Fitting a helical minibinder to a ricin-type beta-trefoil lectin domain

How can a small helical protein hold on to a surface where exposed aromatic rings sit among polar loops and charges of both signs? Any polar group it buries must give up water and find a new partner. That was the problem posed by this site on a ricin-type beta-trefoil lectin domain protein from Streptomyces. All structures and binding effects described here were predicted, not measured.

The target sequence was: MSNLAVYAYAAPSTAPGASGPIRMAAKTSHCLDNDNGRTQDGNKIQVYDCNEINGGNAQKFEIRADGTVRIAGKCLDPAYAGTADGTLIWLYTCNGSQGQHFLPLANGSFYHPKSGRCIDASNMNTGTQIYLWNCNGTSPQRWDTPTLTTAPLPVPLW

The starting binder, 63 residues long, was: MKTKEEYEALLAQVEAEIEYLAINGFLKQGKQGKKPTEENFEKLDKLFKKQDVIIDELEKFDQ

Co-folded model of the target and the binder:
């Protein structure tokens, strides 16, 4: 029985969301990163050394109330609309799909409701592509994310 | 010097290689409960870098 509350994402919004670097909670030298700050659909999203190159623009993510995670005006997206273990997460035009919705949880997991999986960074080394994996609470799945409020995050059952 | 059409064909080829690797190096491993290997991460990074070069060349035709 899941301890996650049933939730609904807000309608798409123009209001700013929480913005800033998203760090690996167990490896705070490393951040979620839009490879080389490029903006094409399918651009690599990876773990990289946290840095201020070009003002930190490649690592300044926005977590919006509609559930999207944005950078460079685009969204984190499961490649090819995938939901299985091993699905790559890359940069893609925001399209309103449930597949582009991600939810930070109290244990640091970055949950993907459509698949029931979590964002995973494998060995957390610089340059590692991120992807979906069965939620397991391990360090490659724990993130430190910016938030808009101090309200408690949802608690996973795993 | 390659034409725009030749670069478009190279882009399509790289995109197909990324998809092939995403399936065979990531999804199939995941079905077996195995995380992707370091080698598969390296192969993927090389394909993304190749894609970047091709996209940079294509953008020159729009200037």
């Amino acid at each position: 029985m899941s301890n996650l509350a049933v939730y609904a994402y807000a309608a798409p919004s123009t209001a700013p969301g929480a913005s800033g670097p998203i760090r690996m909670a167990a490896k705070t030298s490393h951040c979620l990163d839009n490879d080389n700050g490029r903006t094409q659909d399918g651009n690599k999203i990876q773990v990289y050394d946290c840095n201020e190159i070009n003002g930190g623009n490649a690592q300044k993510f926005e977590i919006r109330a509609d559930g999207t995670v944005r950078i460079a005006g685009k969204c984190l997206d499961p490649a090819y609309a995938g939901t299985a273990d091993g699905t790559l997460i890359w940069l893609y035009t925001c399209n309103g799909s449930q597949g582009q919705h991600f939810l930070p949880l109290a244990n640091g997991s970055f949950y993907h409701p459509k698949s029931g999986r979590c964002i995973d960074a494998s060995n957390m080394n610089t340059g590692t592509q991120i992807y979906l994996w069965n939620c397991n609470g391990t360090s490659p799945q724990r993130w430190d994310t910016p938030t808009l409020t101090t309200a408690p995050l949802p608690v996973p059952l795993w | 010097m390659k034409t725009k059409e030749e670069y478009e064909a190279l882009l399509a080829q790289v995109e197909a290689e990324i998809e092939y690797l995403a399936i065979n190096g990531f999804l199939k491993q995941g079905k077996q409960g195995k995380k992707p290997t370091e080698e598969n991460f390296e192969k993927l990074d090389k394909l993304f870098k190749k894609q970047d070069v091709i996209i940079d060349e294509l953008e020159k035709f729009d200037q």

The binder faced the target with two helices and the loop between them. Each round made replacements in the binder and was compared with the parent sequence, the best design up to that point.

Round one combined Lys35Asn and Asp56Glu, and the design ranked far lower. Lys35, in the binder's loop, had formed a salt bridge with target Asp120 and rested on target Trp133, while Asp56, in the second helix, had paired with target Arg38. Short, neutral asparagine could not supply the first bridge, although without a reliable pose the cause remained uncertain.

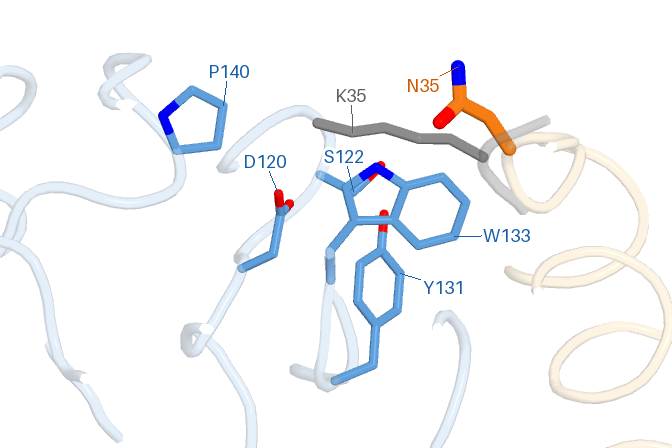
Lys35Asn near target Asp120 and Trp133, with the old side chain gray, the new one orange and target residues blue. Throughout, dashed lines are the polar contacts of just the one model drawn; only those that persist from model to model count as bonds in the text.

Round two, Glu19Lys with Asp52Ser, left the ranking essentially unchanged. Position 19, in the first helix, lay against target Tyr80 with either charge. In the second helix, Ser52 hydrogen-bonded to target Arg38, giving up aspartate's salt bridge there and its hydrogen bond to target Gln40. It also removed a negative charge near target Asp35, which may have compensated. The parent sequence stayed.

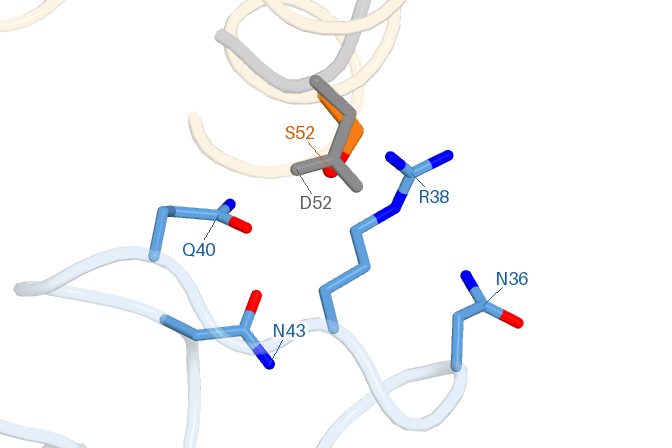
Asp52Ser near target Arg38 and Gln40.

With Ile18Leu and Glu38Asn in round three, the modelled interface deteriorated sharply. Ile18 had only grazed target Tyr80, and leucine found no lasting contact. Glu38, in the second helix, had hydrogen-bonded to target Asn123, which the shorter asparagine hardly reached. Lost reach was a plausible cause, and a new hydrogen bond from binder Asp52 to target Asn36 did not rescue the design.

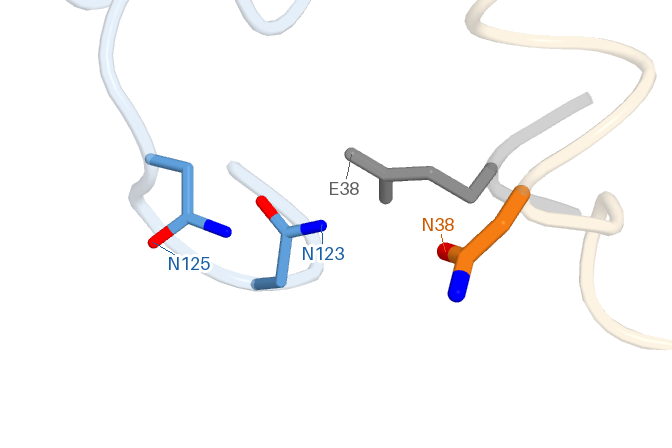
Glu38Asn near target Asn123 and Asn125.

Round four brought Glu19Tyr and Phe48Tyr, and the result was expected to be a weaker binder. Tyr19 still met target Tyr80. Tyr48, in the second helix, kept its ring against target Lys44 and added a hydrogen bond to target Gln129, while binder Phe26 lost contact with target Gly86. These changes offered no clear explanation.

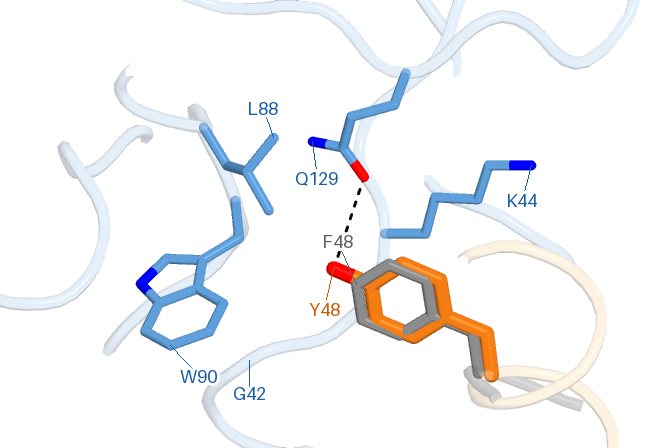
Phe48Tyr near target Lys44 and Gln129.

Asp45Asn and Asp56Glu, in round five, ranked much lower. Asp45, in the second helix, had sat near the like charge of target Asp35 but formed a salt bridge with target Lys44, which asparagine reduced to a hydrogen bond. Glu56 scarcely touched target Arg38, which paired with binder Glu59 instead. Losing both original bridges probably outweighed any relief from repulsion.

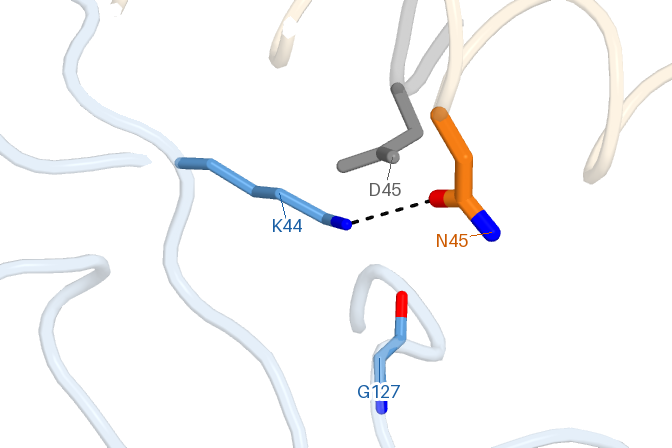
Asp45Asn near target Lys44.

Round six paired Phe41Lys with Gln51Tyr and was expected to give a far weaker binder. No dependable pose emerged. Both positions lay in the second helix, where Gln51 had merely brushed the target but Phe41 had nestled among target Ser122, Thr128, Gln129 and Tyr131. Exchanging that broad ring for a flexible, charged chain seemed the likelier problem.

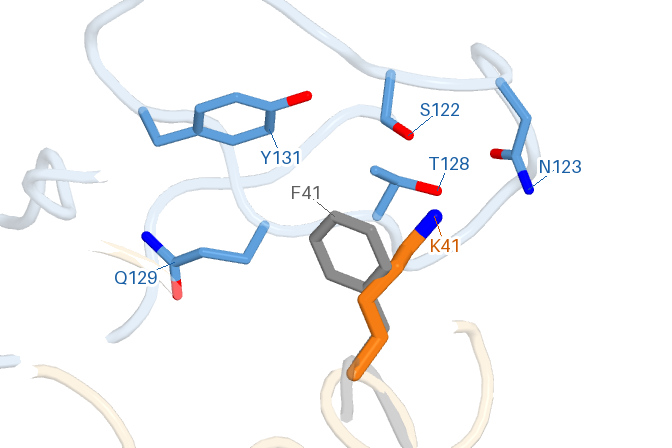
Phe41Lys, laid onto the earlier design's pose, among target Ser122, Thr128, Gln129 and Tyr131.

In round seven, Gly30Tyr and Phe41Thr also ranked far lower, again with no trustworthy placement. Threonine was presumably too small to fill the ring's place. Tyrosine may also have crowded the end of the first helix, where Gly30 had lightly touched target Asp85 and Trp133.

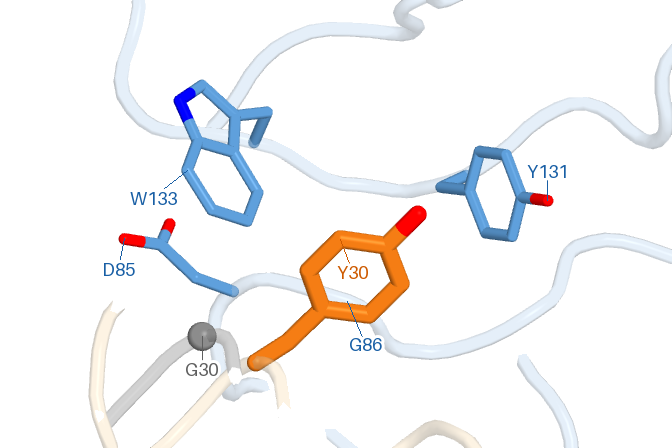
Gly30Tyr near target Asp85 and Trp133.

Round eight introduced Asp45Leu and Ile55Gln, and the ranking fell steeply. The binder could not be placed with confidence. Leucine had no charge to offer target Lys44, and glutamine removed the branched hydrocarbon that the second helix had laid against target Gln40. Either loss could have mattered.

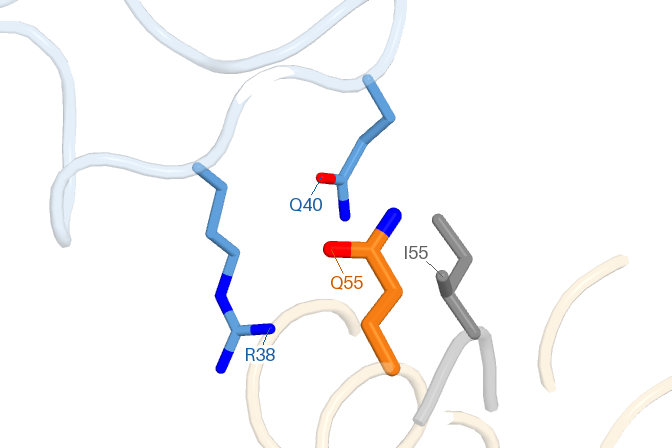
Ile55Gln near target Arg38 and Gln40.

With Glu19Lys and Glu38Gln in round nine, the modelled interface improved. Lys19 rested on target Tyr80 as glutamate had, and Gln38, with glutamate's length, kept the hydrogen bond to target Asn123. The contacts therefore did not explain the gain, though shedding negative charge might have suited a site with several aspartates. Both replacements entered the parent sequence.

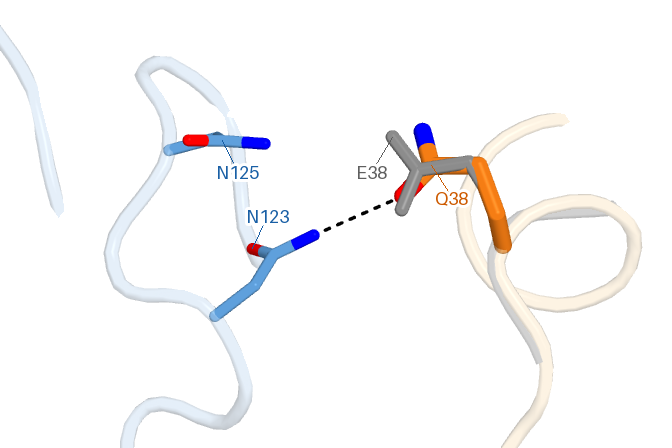
Glu38Gln near target Asn123 and Asn125.

Round ten, Lys35Met with Asp45Lys, was expected to yield a much weaker binder. There was no reliable pose to inspect. Methionine kept a long chain but lacked the charge for target Asp120, and Lys45 would have faced the like charge of target Lys44, so two salt bridges were forfeited together.

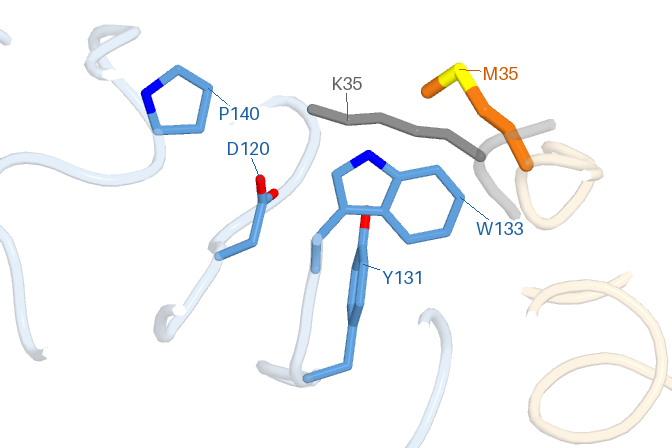
Lys35Met near target Asp120 and Trp133.

Lys35Arg and Gln51Arg followed in round eleven, and the design ranked higher. Arg35 preserved the bridge to target Asp120 and the contact with target Trp133, and added a hydrogen bond to target Tyr131, a combination suited to its flat guanidinium group. Gln51 had only skimmed target Gln40 and Gly42, whereas Arg51 settled against Gly42 and hydrogen-bonded to its backbone. Either could have contributed, and both joined the parent sequence.

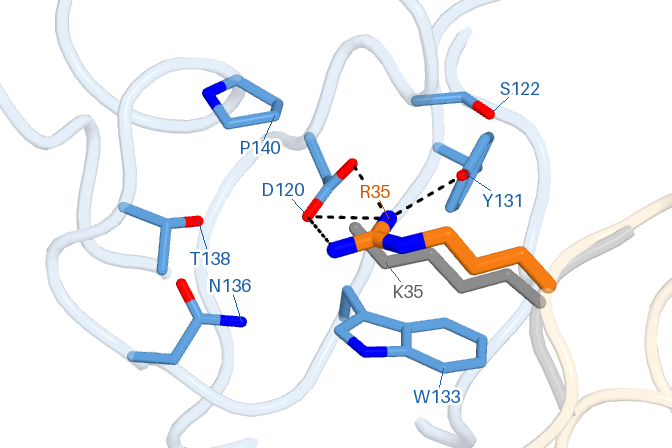
Lys35Arg near target Asp120, Tyr131 and Trp133.

Round twelve tried Phe41Lys with Asp56Gln, and the modelled interface deteriorated greatly. Lys41 made a hydrogen bond to target Ser122 in place of the ring's extensive packing. Neutral Gln56 barely reached target Arg38, which also lost a backbone hydrogen bond with binder Asp52. The new polar contact was apparently a poor exchange.

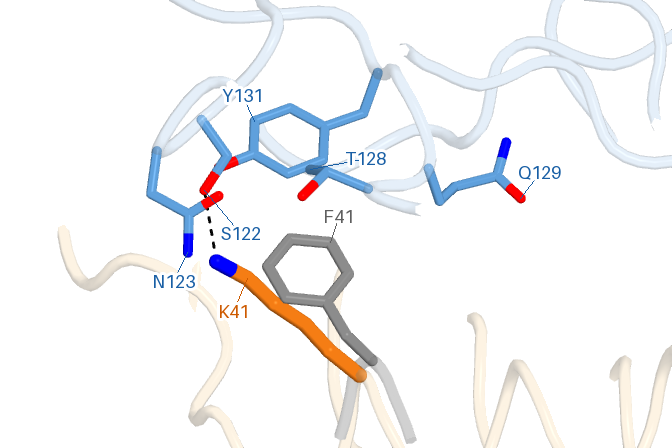
Phe41Lys among target Ser122, Thr128, Gln129 and Tyr131.

Ile18Leu and Lys19Phe, in round thirteen, ranked about level with the parent sequence, which was retained. Leu18 remained marginal. Phe19 lay against target Tyr80 and added a backbone hydrogen bond with it, while binder Ala22 shifted its contact from target Leu88 to Tyr80. The tolerance of Leu18 here suggested that Asn38 had been the larger problem in round three.

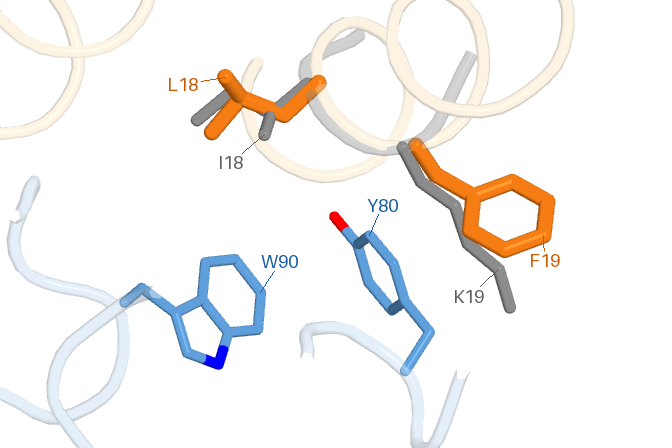
Lys19Phe and Ile18Leu near target Tyr80 and Trp90.

Round fourteen combined Phe26Leu and Arg35Thr, giving what was expected to be a weaker binder. Leu26, in the first helix, maintained hydrophobic contact with target Leu88. Thr35 still touched target Trp133 but lost the bridge to target Asp120 and the hydrogen bond to target Tyr131, making it the more likely cause.

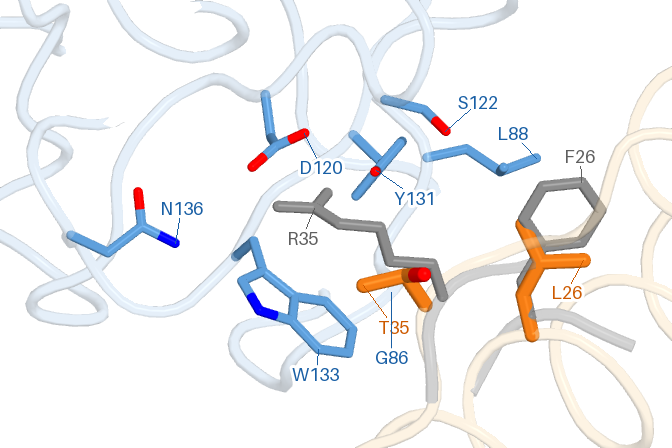
Arg35Thr and Phe26Leu near target Leu88, Asp120, Tyr131 and Trp133.

The ranking dropped much lower in round fifteen, with Ile18Ala and Phe26Asp. No convincing pose was found. Ile18 had only skirted target Tyr80 and Trp90, so suspicion fell on putting a carboxylate where a ring had covered target Leu88, although alanine might also have loosened the binder's own packing.

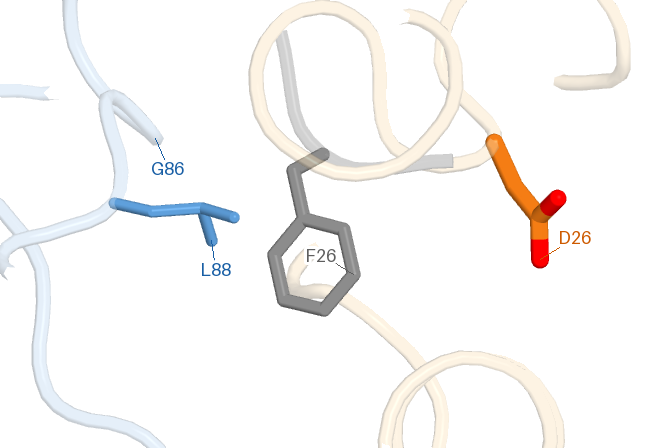
Phe26Asp, laid onto the earlier design's pose, near target Gly86 and Leu88.

Round sixteen, Ile18Met with Lys34Ala, made no appreciable difference to the ranking, and neither was kept. Position 18 grazed target Tyr80 before and after, as loop position 34 did target Trp133. Both appeared peripheral to the interface.

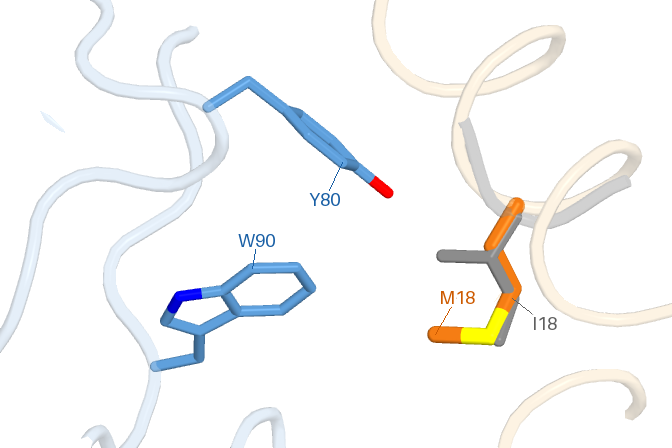
Ile18Met near target Tyr80 and Trp90.

After Lys19Trp and Arg51Leu in round seventeen, the modelled interface deteriorated markedly. Trp19 still lay on target Tyr80. Leucine, having no side-chain donor, lost arginine's hydrogen bond to the target Gly42 backbone and only brushed target Gln40. The backbone bond between binder Asp52 and target Arg38 went too. This pointed toward position 51, though bulky tryptophan could have contributed.

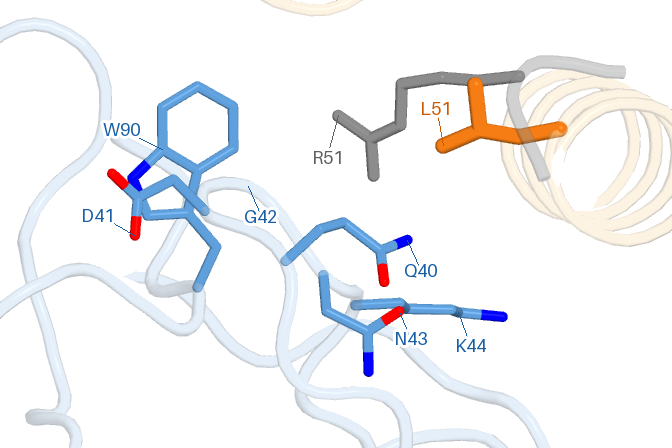
Arg51Leu near target Gln40 and Gly42.

Round eighteen paired Phe26Asn with Asp56Glu and ranked far lower. Glu56 kept the salt bridge to target Arg38 this time, but Asn26 left target Leu88 and scarcely touched target Gly86. Binder Leu27 and Leu44 lost some packing, and binder Arg35 switched its hydrogen bond from target Tyr131 to Thr138. Removing a hydrophobic support seemed to have unsettled the wider interface.

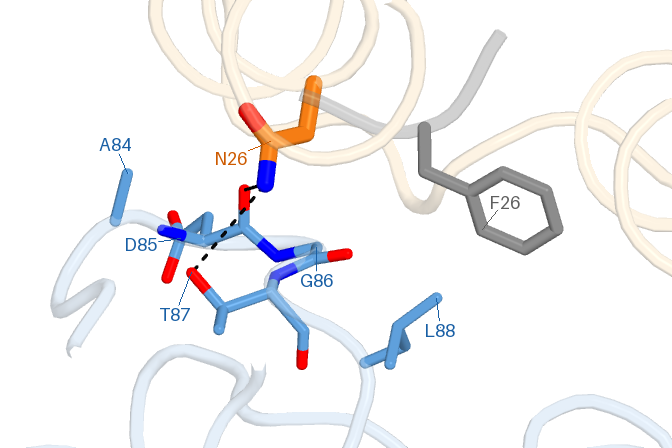
Phe26Asn near target Gly86 and Leu88.

In round nineteen, Leu27Ser and Phe48Tyr left the ranking much as it was, and the parent sequence stood. Leu27, in the first helix, had pressed against target Gly86 and Thr87, which serine only skimmed. Tyr48 again rested on target Lys44 and hydrogen-bonded to target Gln129. Both replacements may have been neutral, or their effects may have cancelled.

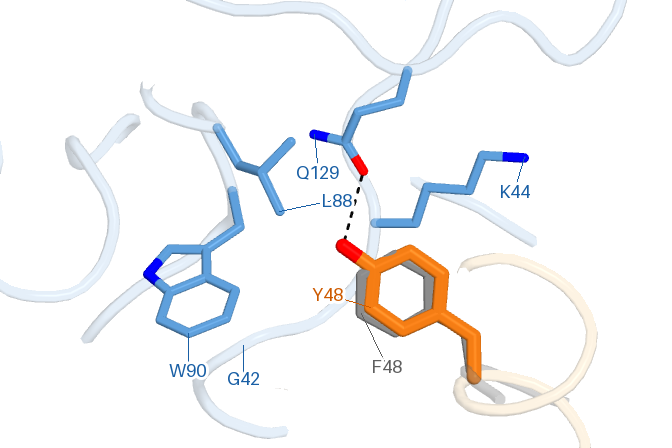
Phe48Tyr near target Lys44 and Gln129.

The best design overall came from round eleven and carried Glu19Lys, Lys35Arg, Glu38Gln and Gln51Arg. It had a confidently modelled interface and was expected to be a far stronger binder than the start.

Its sequence was: MKTKEEYEALLAQVEAEIKYLAINGFLKQGKQGKRPTQENFEKLDKLFKKRDVIIDELEKFDQ

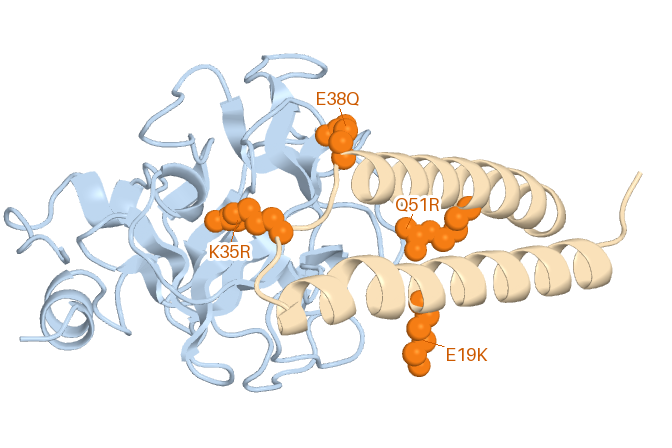
The final complex, with the target pale blue, the binder pale orange and side chains that differ from the start as orange spheres.

So what did this target want? Because replacements came in pairs, the answers were inferences. The predictions favored hydrophobic support from the binder's Phe41, against target Tyr131 and its neighbors, and Phe26, against target Leu88, with Ala22, Leu44 and an aromatic ring at 48 alongside. They favored long, positive side chains at binder positions 35 and 51, with arginines reaching target Asp120, Tyr131 and Trp133 from the first and the target Gly42 backbone from the second. They also favored keeping binder Asp45 and Asp56 opposite target Lys44 and Arg38.

Lysine at binder position 19 and glutamine at 38 were favored together, although the hydrogen bond from Gln38 was not among the final model's steady contacts. Positions 18, 27, 34 and 52 allowed some latitude. The predictions argued against polar or charged groups at 26 and 41, shortening 38, removing the charge at 35, 45 or 56, and lengthening 56, and they gave no reward for larger aromatic rings at 19.